# Side-chain recognition between a nanobody and an anti-sigma factor antagonist

The target was an anti-sigma factor antagonist from the Bacteroidota/Chlorobiota group.

Target sequence: MLTIDHISDGVIRLSGRFDAAQADMAMKELENVSDDTTLDFEELAYISSMGLGILIKTHKQLQEKGKVMRIINVNKHIKDVFRFTSLDKIFKIE

Starting nanobody, numbered sequentially along the chain: QVQLVESGGGLVQAGGSLRLSCAASGSISKRYFTGWYRQAPGKQRELVAAIFIYGITTYADSVKGRFTLSRDNAKNTVYLQMNSLKPEDTAVYYCNVDYSREYWGQGTQVTVSS

The two are predicted to dock like this:
Amino acid sequence: MLTIDHISDGVIRLSGRFDAAQADMAMKELENVSDDTTLDFEELAYISSMGLGILIKTHKQLQEKGKVMRIINVNKHIKDVFRFTSLDKIFKIE
Amino acid sequence: QVQLVESGGGLVQAGGSLRLSCAASGSISKRYFTGWYRQAPGKQRELVAAIFIYGITTYADSVKGRFTLSRDNAKNTVYLQMNSLKPEDTAVYYCNVDYSREYWGQGTQVTVSS
Repeated sequence: MLTIDHISDGVIRLSGRFDAAQADMAMKELENVSDDTTLDFEELAYISSMGLGILIKTHKQLQEKGKVMRIINVNKHIKDVFRFTSLDKIFKIE
Repeated sequence: QVQLVESGGGLVQAGGSLRLSCAASGSISKRYFTGWYRQAPGKQRELVAAIFIYGITTYADSVKGRFTLSRDNAKNTVYLQMNSLKPEDTAVYYCNVDYSREYWGQGTQVTVSS
């Protein structure tokens, strides 16, 4: 199960498992971000290739508006996934 | 189970072109992620280009403008068109789906002579 919470202005927390079953919900939650956005992964345990696609779609959407998508609190497993797919070279990860 | 077959490699002179193919059997691979990786002698395997869901593509800086991904859904095949090839592009090229580190094919050798 994936939970997406807007915890403060410009900060969105993703919690649980970002698997393919969550794609439509995640797309809806993220399609309207239009300003600098920080995604907090502190409670995010897993991300599928579908989830990665949604992240890069959101990144490109913000980039087209001159805005930044930032990802924080990424666990080791997801960092390895970003590294394997070279998304660590695209995403702003802290 | 998804099986992957890379083809299209060969020997080509610098400035030449090759088209690599990644044919997948099974239904799942065409919807999520397909990445082309390469490994030159003495180097680690690196991502060259990837196509994600919704048609989003990324390219390594070293190949931007020279390499182009495309997908033929009817043939369940992802292509990598490589133009303006350089000797430093010499490597074994692998395709991978769902970023599985455990499922690699034999790859296809690309050799670019100067």

All structures and binding effects described here were predicted by computation, and none was measured experimentally.

## The CDR2 and CDR3 loops

The first design combined Phe52Leu and Thr57Ile in the nanobody's CDR2. Phe52 had rested against target Leu52, Gly53, Ile56 and Leu87, and the backbone of Thr57 had hydrogen-bonded to target Lys60. The design scored below the starting sequence, which remained the parent. No reliable binding mode emerged. Leucine may have filled the hydrophobic site less well than the ring, although either substitution could have been responsible.

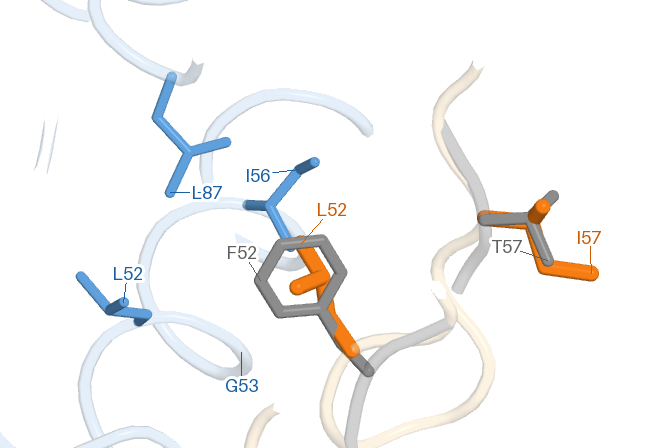
Phe52Leu and Thr57Ile laid onto the parent pose near target Leu52, Gly53, Ile56 and Leu87, with old side chains gray, new ones orange and target residues blue. Here and below, any dashes link polar atoms that lie close in one sampled model; the text counts only contacts that most of the models share.

Tyr99Leu altered CDR3, where the tyrosine had hydrogen-bonded to the backbone of target Ile47 and Ser49 and packed against Ser48, Ser49, Leu52, Val81, Phe84 and Thr85. Predicted binding was stronger, and this design became the parent sequence. Leu99 touched only target Ser49 and Phe84. The contacts alone did not explain the gain, though the bulky tyrosine may have been an awkward fit.

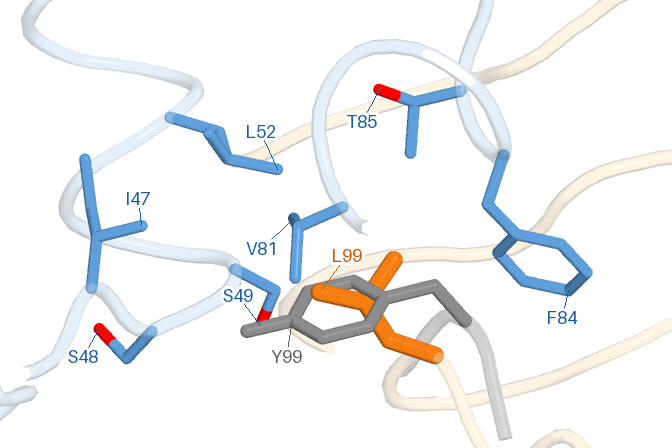
Tyr99Leu with target Ile47, Ser48, Ser49, Leu52, Val81, Phe84 and Thr85.

Tyr54Leu was next paired with Ser100Gly. Tyr54 in CDR2 had lain against target Met27, while Ser100 in CDR3 had only grazed target Phe84. The calculation strongly disfavored the pair, and it was dropped. The nanobody could not be placed with confidence. Glycine might have loosened CDR3, but its effect was not separated from that of the leucine.

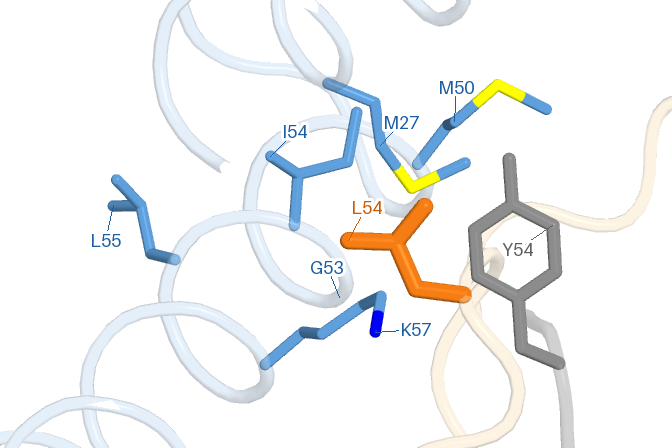
Tyr54Leu laid onto the parent pose near target Met27, Met50, Ile54 and Lys57.

## Around target Ser49 and Phe84

Another design joined Arg31Ser in CDR1 with Ile53Gly in CDR2. Arg31 had made no persistent contact, whereas Ile53 had packed against target Met50 and Gly53. It scored far above the parent sequence and replaced it.

Ser31 likewise made no lasting contact, but the backbone of the new Gly53 hydrogen-bonded to target Ser49, including its main chain. Nanobody Phe52 gained target Thr85 and lost Gly53, and Tyr54 reached target Ala23 and hydrogen-bonded to Asp24. Nanobody Ile56 and Thr58 left target Lys57 and Ile90, respectively. Removing the branched side chain plausibly let CDR2 settle closer to the target helix, although a contribution from Ser31 could not be excluded.

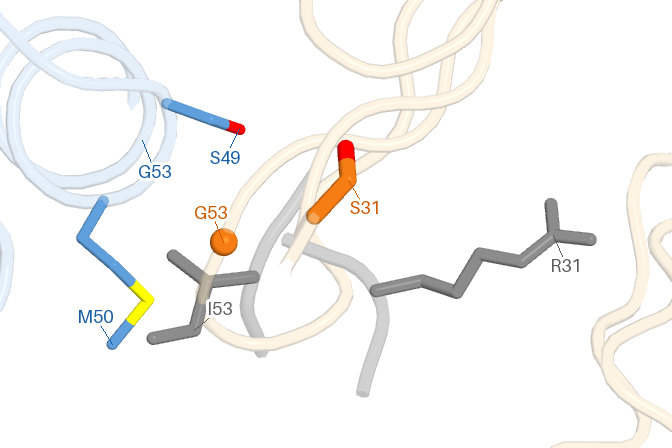
Ile53Gly and Arg31Ser with target Ser49, Met50 and Gly53.

Phe33Ser and Arg101His were then introduced together. Phe33 in CDR1 had contacted target Thr85, and Arg101 in CDR3 had lain along target Asp80 and Phe84. Predicted binding was weaker, so neither was kept. Ser33 merely brushed target Ser49, and His101 held Phe84 but not Asp80, although Leu99 picked up Thr85. The cost could have come from losing the aromatic ring, the positive charge near the aspartate, or both.

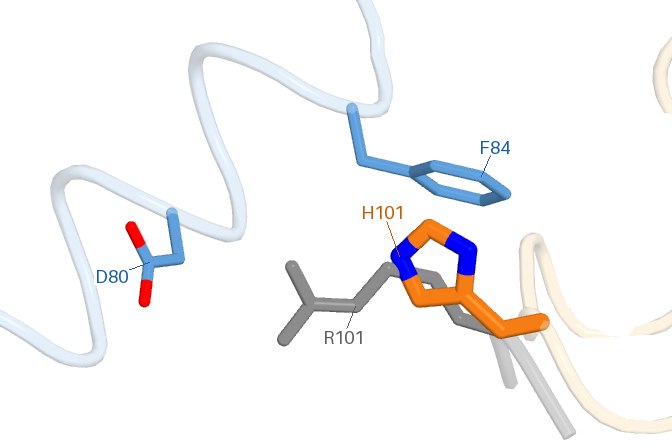
Arg101His with target Asp80 and Phe84.

Phe52Thr stood alone in the following design, replacing the ring that lay against target Leu52, Ile56, Thr85 and Leu87. The result scored far below the parent sequence and was discarded. No dependable pose was found. A short, partly polar side chain probably could not cover this largely hydrophobic patch.

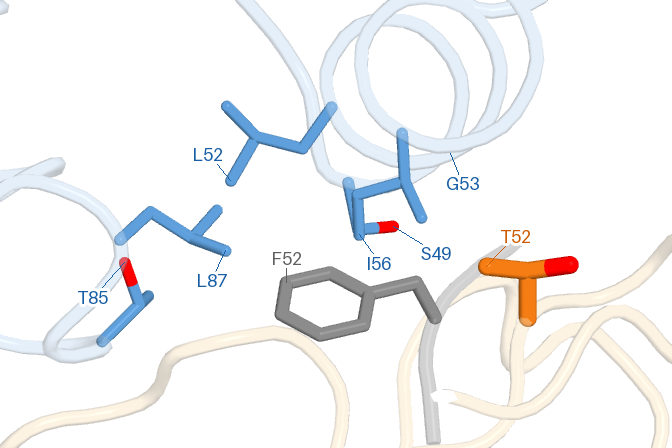
Phe52Thr with target Ser49, Leu52, Gly53, Ile56, Thr85 and Leu87.

In CDR1, Tyr32Asp replaced a residue that packed against target Met50 and hydrogen-bonded through its backbone to Ser49. The score was essentially unchanged, and the parent sequence stayed. Asp32 made only glancing contact with those target residues, which suggested that the tyrosine's interactions contributed little on balance.

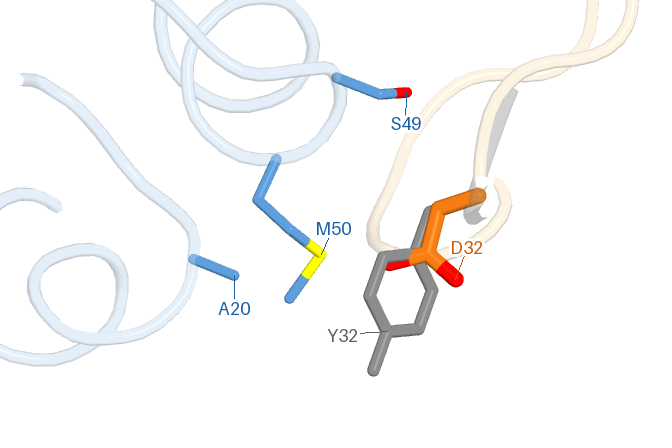
Tyr32Asp with target Ala20, Ser49 and Met50.

## CDR2 beside target Met27 and Lys57

Ile56Glu placed a negative charge where the nanobody's isoleucine had touched target Gly53 and Ile56. The calculation neither favored nor disfavored it, and it was not adopted. Glu56 preserved that packing, added target Lys57 and formed salt bridges with Lys57 and Lys60, while Thr58 regained target Ile90. The cost of stripping water from the charged groups may have offset their attraction.

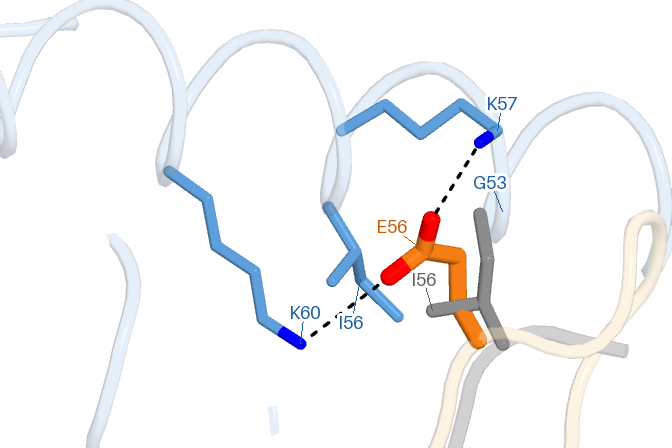
Ile56Glu with target Gly53, Ile56, Lys57 and Lys60.

Tyr54Gly removed a side chain that had spread across target Ala23, Met27, Met50 and Ile54 and hydrogen-bonded to Asp24. Predicted binding was about the same, leaving the parent sequence in place. Gly54 retained only a faint contact with target Met50. Extensive as they looked, the tyrosine's contacts apparently brought little net benefit.

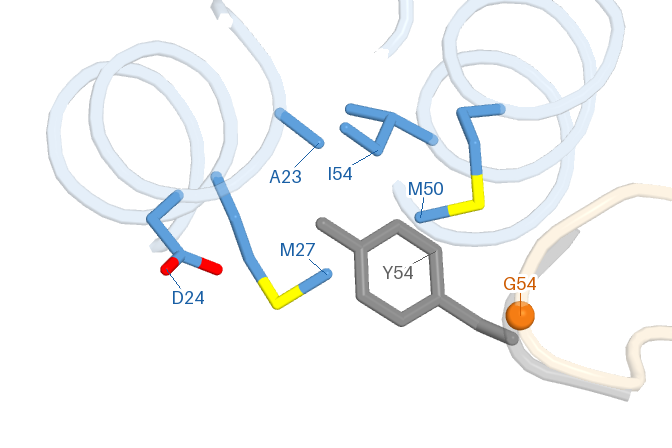
Tyr54Gly with target Ala23, Asp24, Met27, Met50 and Ile54.

Tyr54Leu and Thr57Ile were then combined, changing that same tyrosine and a threonine that now only skimmed target Lys60. This design was favored by the calculation and became the parent sequence. Leu54 kept target Met27, Met50 and Ile54 but gave up Ala23 and Asp24, and Ile57 remained marginal to Lys60. Nanobody Ile56 recovered target Lys57, while framework Leu47 lost target Ser86.

Leucine may have suited the nonpolar patch without needing to accommodate a hydroxyl, but neither substitution was tested alone. Both had appeared in earlier, disfavored pairs, so their effects seemed to depend on the accompanying sequence.

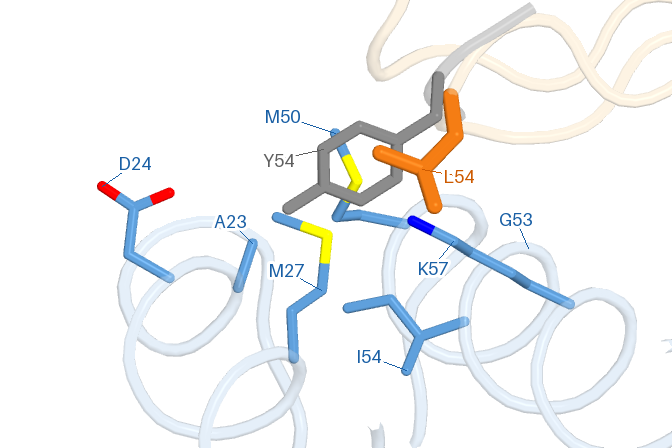
Tyr54Leu with target Ala23, Asp24, Met27, Met50, Ile54 and Lys57.

## The hydrophobic patch and its neighbors

Phe52Thr was tried on this new parent, in which the ring still met target Leu52, Ile56, Thr85 and Leu87. Predicted binding was much weaker, and phenylalanine was retained. Once more the pose was uncertain, suggesting that the nearby CDR2 substitutions had not relieved the need for a large side chain.

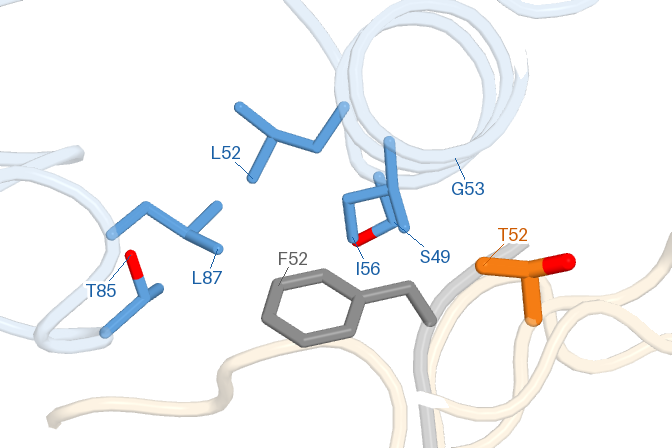
Phe52Thr with target Leu52, Ile56, Thr85 and Leu87.

Phe52Ile, at the same patch, was coupled with Asn96Trp, which replaced a CDR3 residue lying against target Phe84. The design fell far below the parent sequence in score and was set aside. It yielded no trustworthy arrangement of the complex. Isoleucine may have lacked the ring's reach and flat face, or tryptophan may have crowded the residues around Phe84.

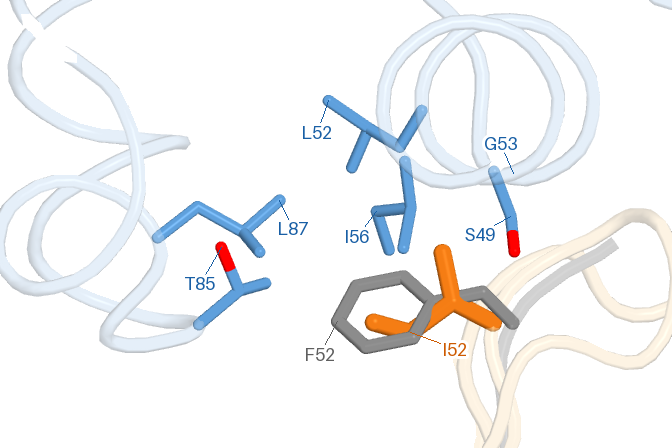
Phe52Ile laid onto the parent pose near target Leu52, Ile56, Thr85 and Leu87.

Leu54Tyr and Leu99Tyr restored two original tyrosines. Leu54 had covered target Met27, Met50 and Ile54, and Leu99 had touched target Phe84. The double reversion was strongly disfavored by the calculation, so both leucines stayed. No clear pose remained to inspect. The loss agreed with the earlier preference for leucine at position 99, but could not be assigned to that position alone.

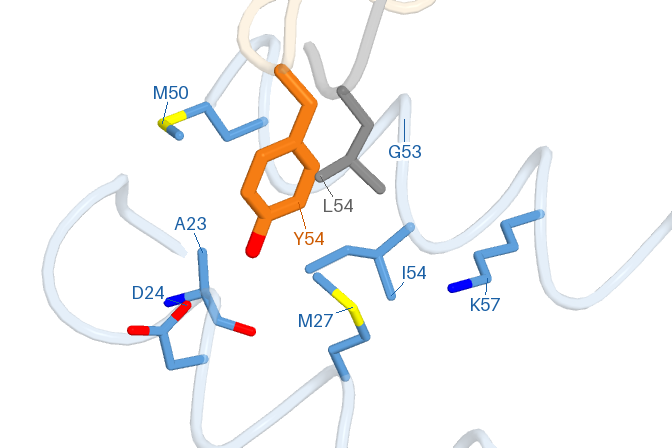
Leu54Tyr with target Ala23, Asp24, Met27, Met50 and Ile54.

Leu99Tyr also accompanied Phe52Glu, altering both the contact with target Phe84 and the ring over target Leu52, Ile56, Thr85 and Leu87. This design scored far below the parent sequence and was not carried forward. Its placement on the target was unresolved. Burying a carboxylate among aliphatic side chains would probably be costly, and Tyr99 may have added to the penalty.

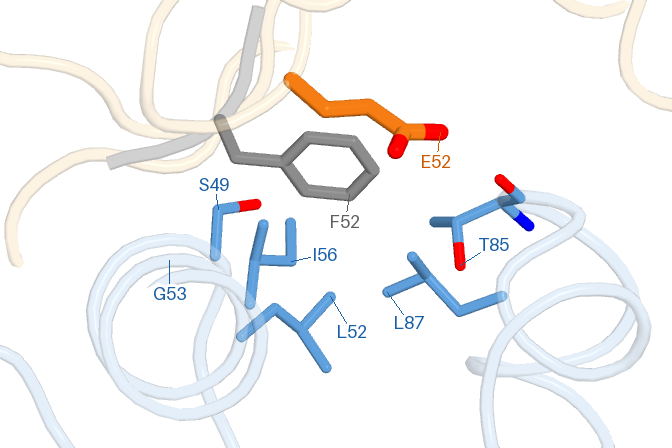
Phe52Glu with target Leu52, Ile56, Thr85 and Leu87.

Gly53Ser added a small side chain where the nanobody backbone had hydrogen-bonded to target Ser49. Predicted binding weakened, and glycine was kept. Ser53 bonded to the backbone of target Ser49 and touched Met50, but the bond between the main chains disappeared, as did the backbone bond from Phe33 to Ser49. Nanobody Ile56 lost target Gly53, while Leu54 gained target Lys57 and Leu99 gained Ser49. Even serine seemed too large for the close approach that glycine allowed.

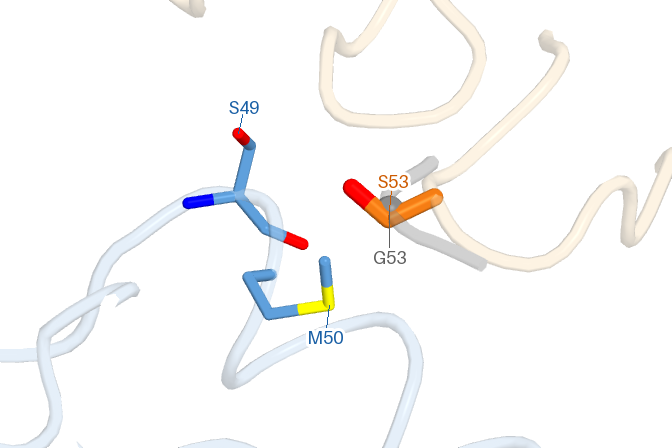
Gly53Ser with target Ser49 and Met50.

Phe52Tyr added a hydroxyl to the ring seated on target Leu52, Ile56, Thr85 and Leu87. The calculation disfavored it, and the parent sequence was unchanged. Tyr52 kept all that packing and hydrogen-bonded to the backbone of target Thr85, while Ser31 came against target Met50. The new bond may not have repaid the cost of confining a polar group in a hydrophobic site.

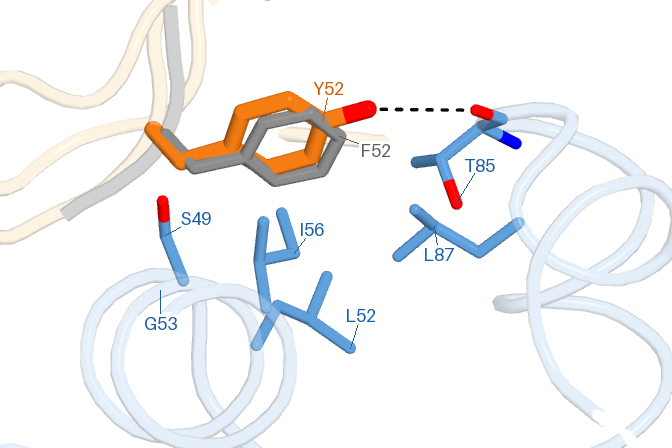
Phe52Tyr with target Leu52, Ile56, Thr85 and Leu87.

Phe33Trp was combined with Ile56Pro. Phe33 had packed against target Thr85 and bonded through its backbone to Ser49, and nanobody Ile56 had contacted target Gly53, Ile56 and Lys57. Predicted binding was far weaker, and the pair was rejected. The complex had no well-defined pose. The larger indole might have been too bulky, or proline might have distorted CDR2.

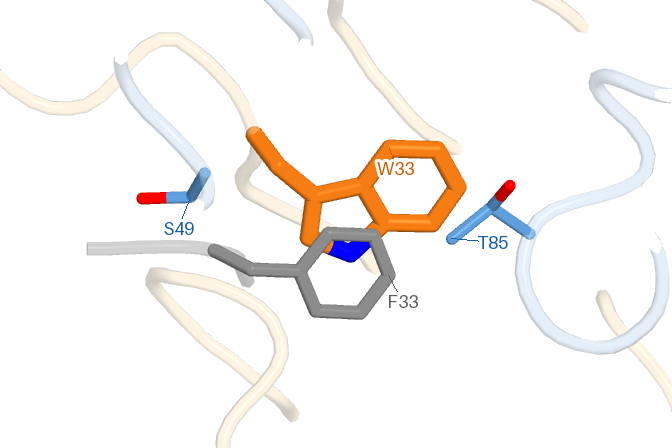
Phe33Trp with target Ser49 and Thr85.

## The interface as a whole

The best design carried Arg31Ser, Ile53Gly, Tyr54Leu, Thr57Ile and Tyr99Leu. It scored far above the starting nanobody, and its interface was predicted with confidence.

Final sequence: QVQLVESGGGLVQAGGSLRLSCAASGSISKSYFTGWYRQAPGKQRELVAAIFGLGIITYADSVKGRFTLSRDNAKNTVYLQMNSLKPEDTAVYYCNVDLSREYWGQGTQVTVSS

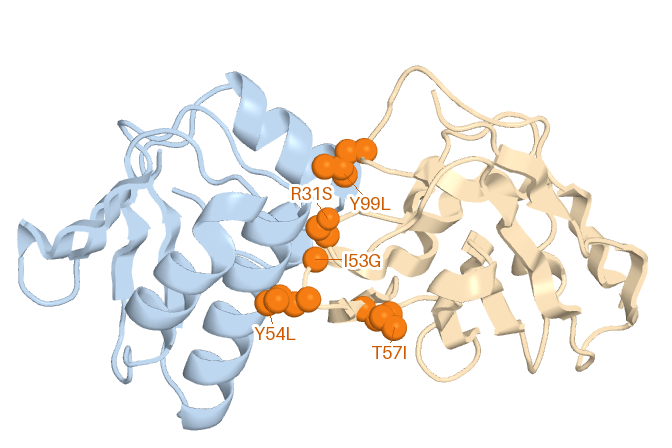
The final complex, with the target pale blue, the nanobody pale orange and side chains that differ from the start shown as orange spheres.

The predictions favored phenylalanine at nanobody position 52, over target Leu52, Ile56, Thr85 and Leu87. Every design that replaced it scored lower, even with tyrosine. Beside it they favored glycine at 53, whose backbone joined that of Phe33 in hydrogen bonding to target Ser49.

Target Phe84 formed the other center of the modelled interface, surrounded by nanobody Tyr37, Asn96, Leu99, Arg101 and Trp104. Here leucine was preferred to tyrosine at 99. Phe33 and framework Leu47 covered the adjacent target Thr85, and Arg101 bonded to the backbone of target Asp80. The case for keeping Phe33, Asn96 and Arg101 rested on paired substitutions, and the framework contacts were never varied.

The remaining positions appeared more tolerant. Leu54 against target Met27, Met50 and Ile54 was favored in combination with Ile57, while aspartate at 32, glycine at 54 and glutamate at 56 were each about neutral. Overall, the predictions favored snug nonpolar packing and a close backbone approach to target Ser49. They argued against smaller or polar residues at nanobody position 52, a side chain at 53 and tyrosine at 99, and against assuming that an extra hydrogen bond or salt bridge would improve a design.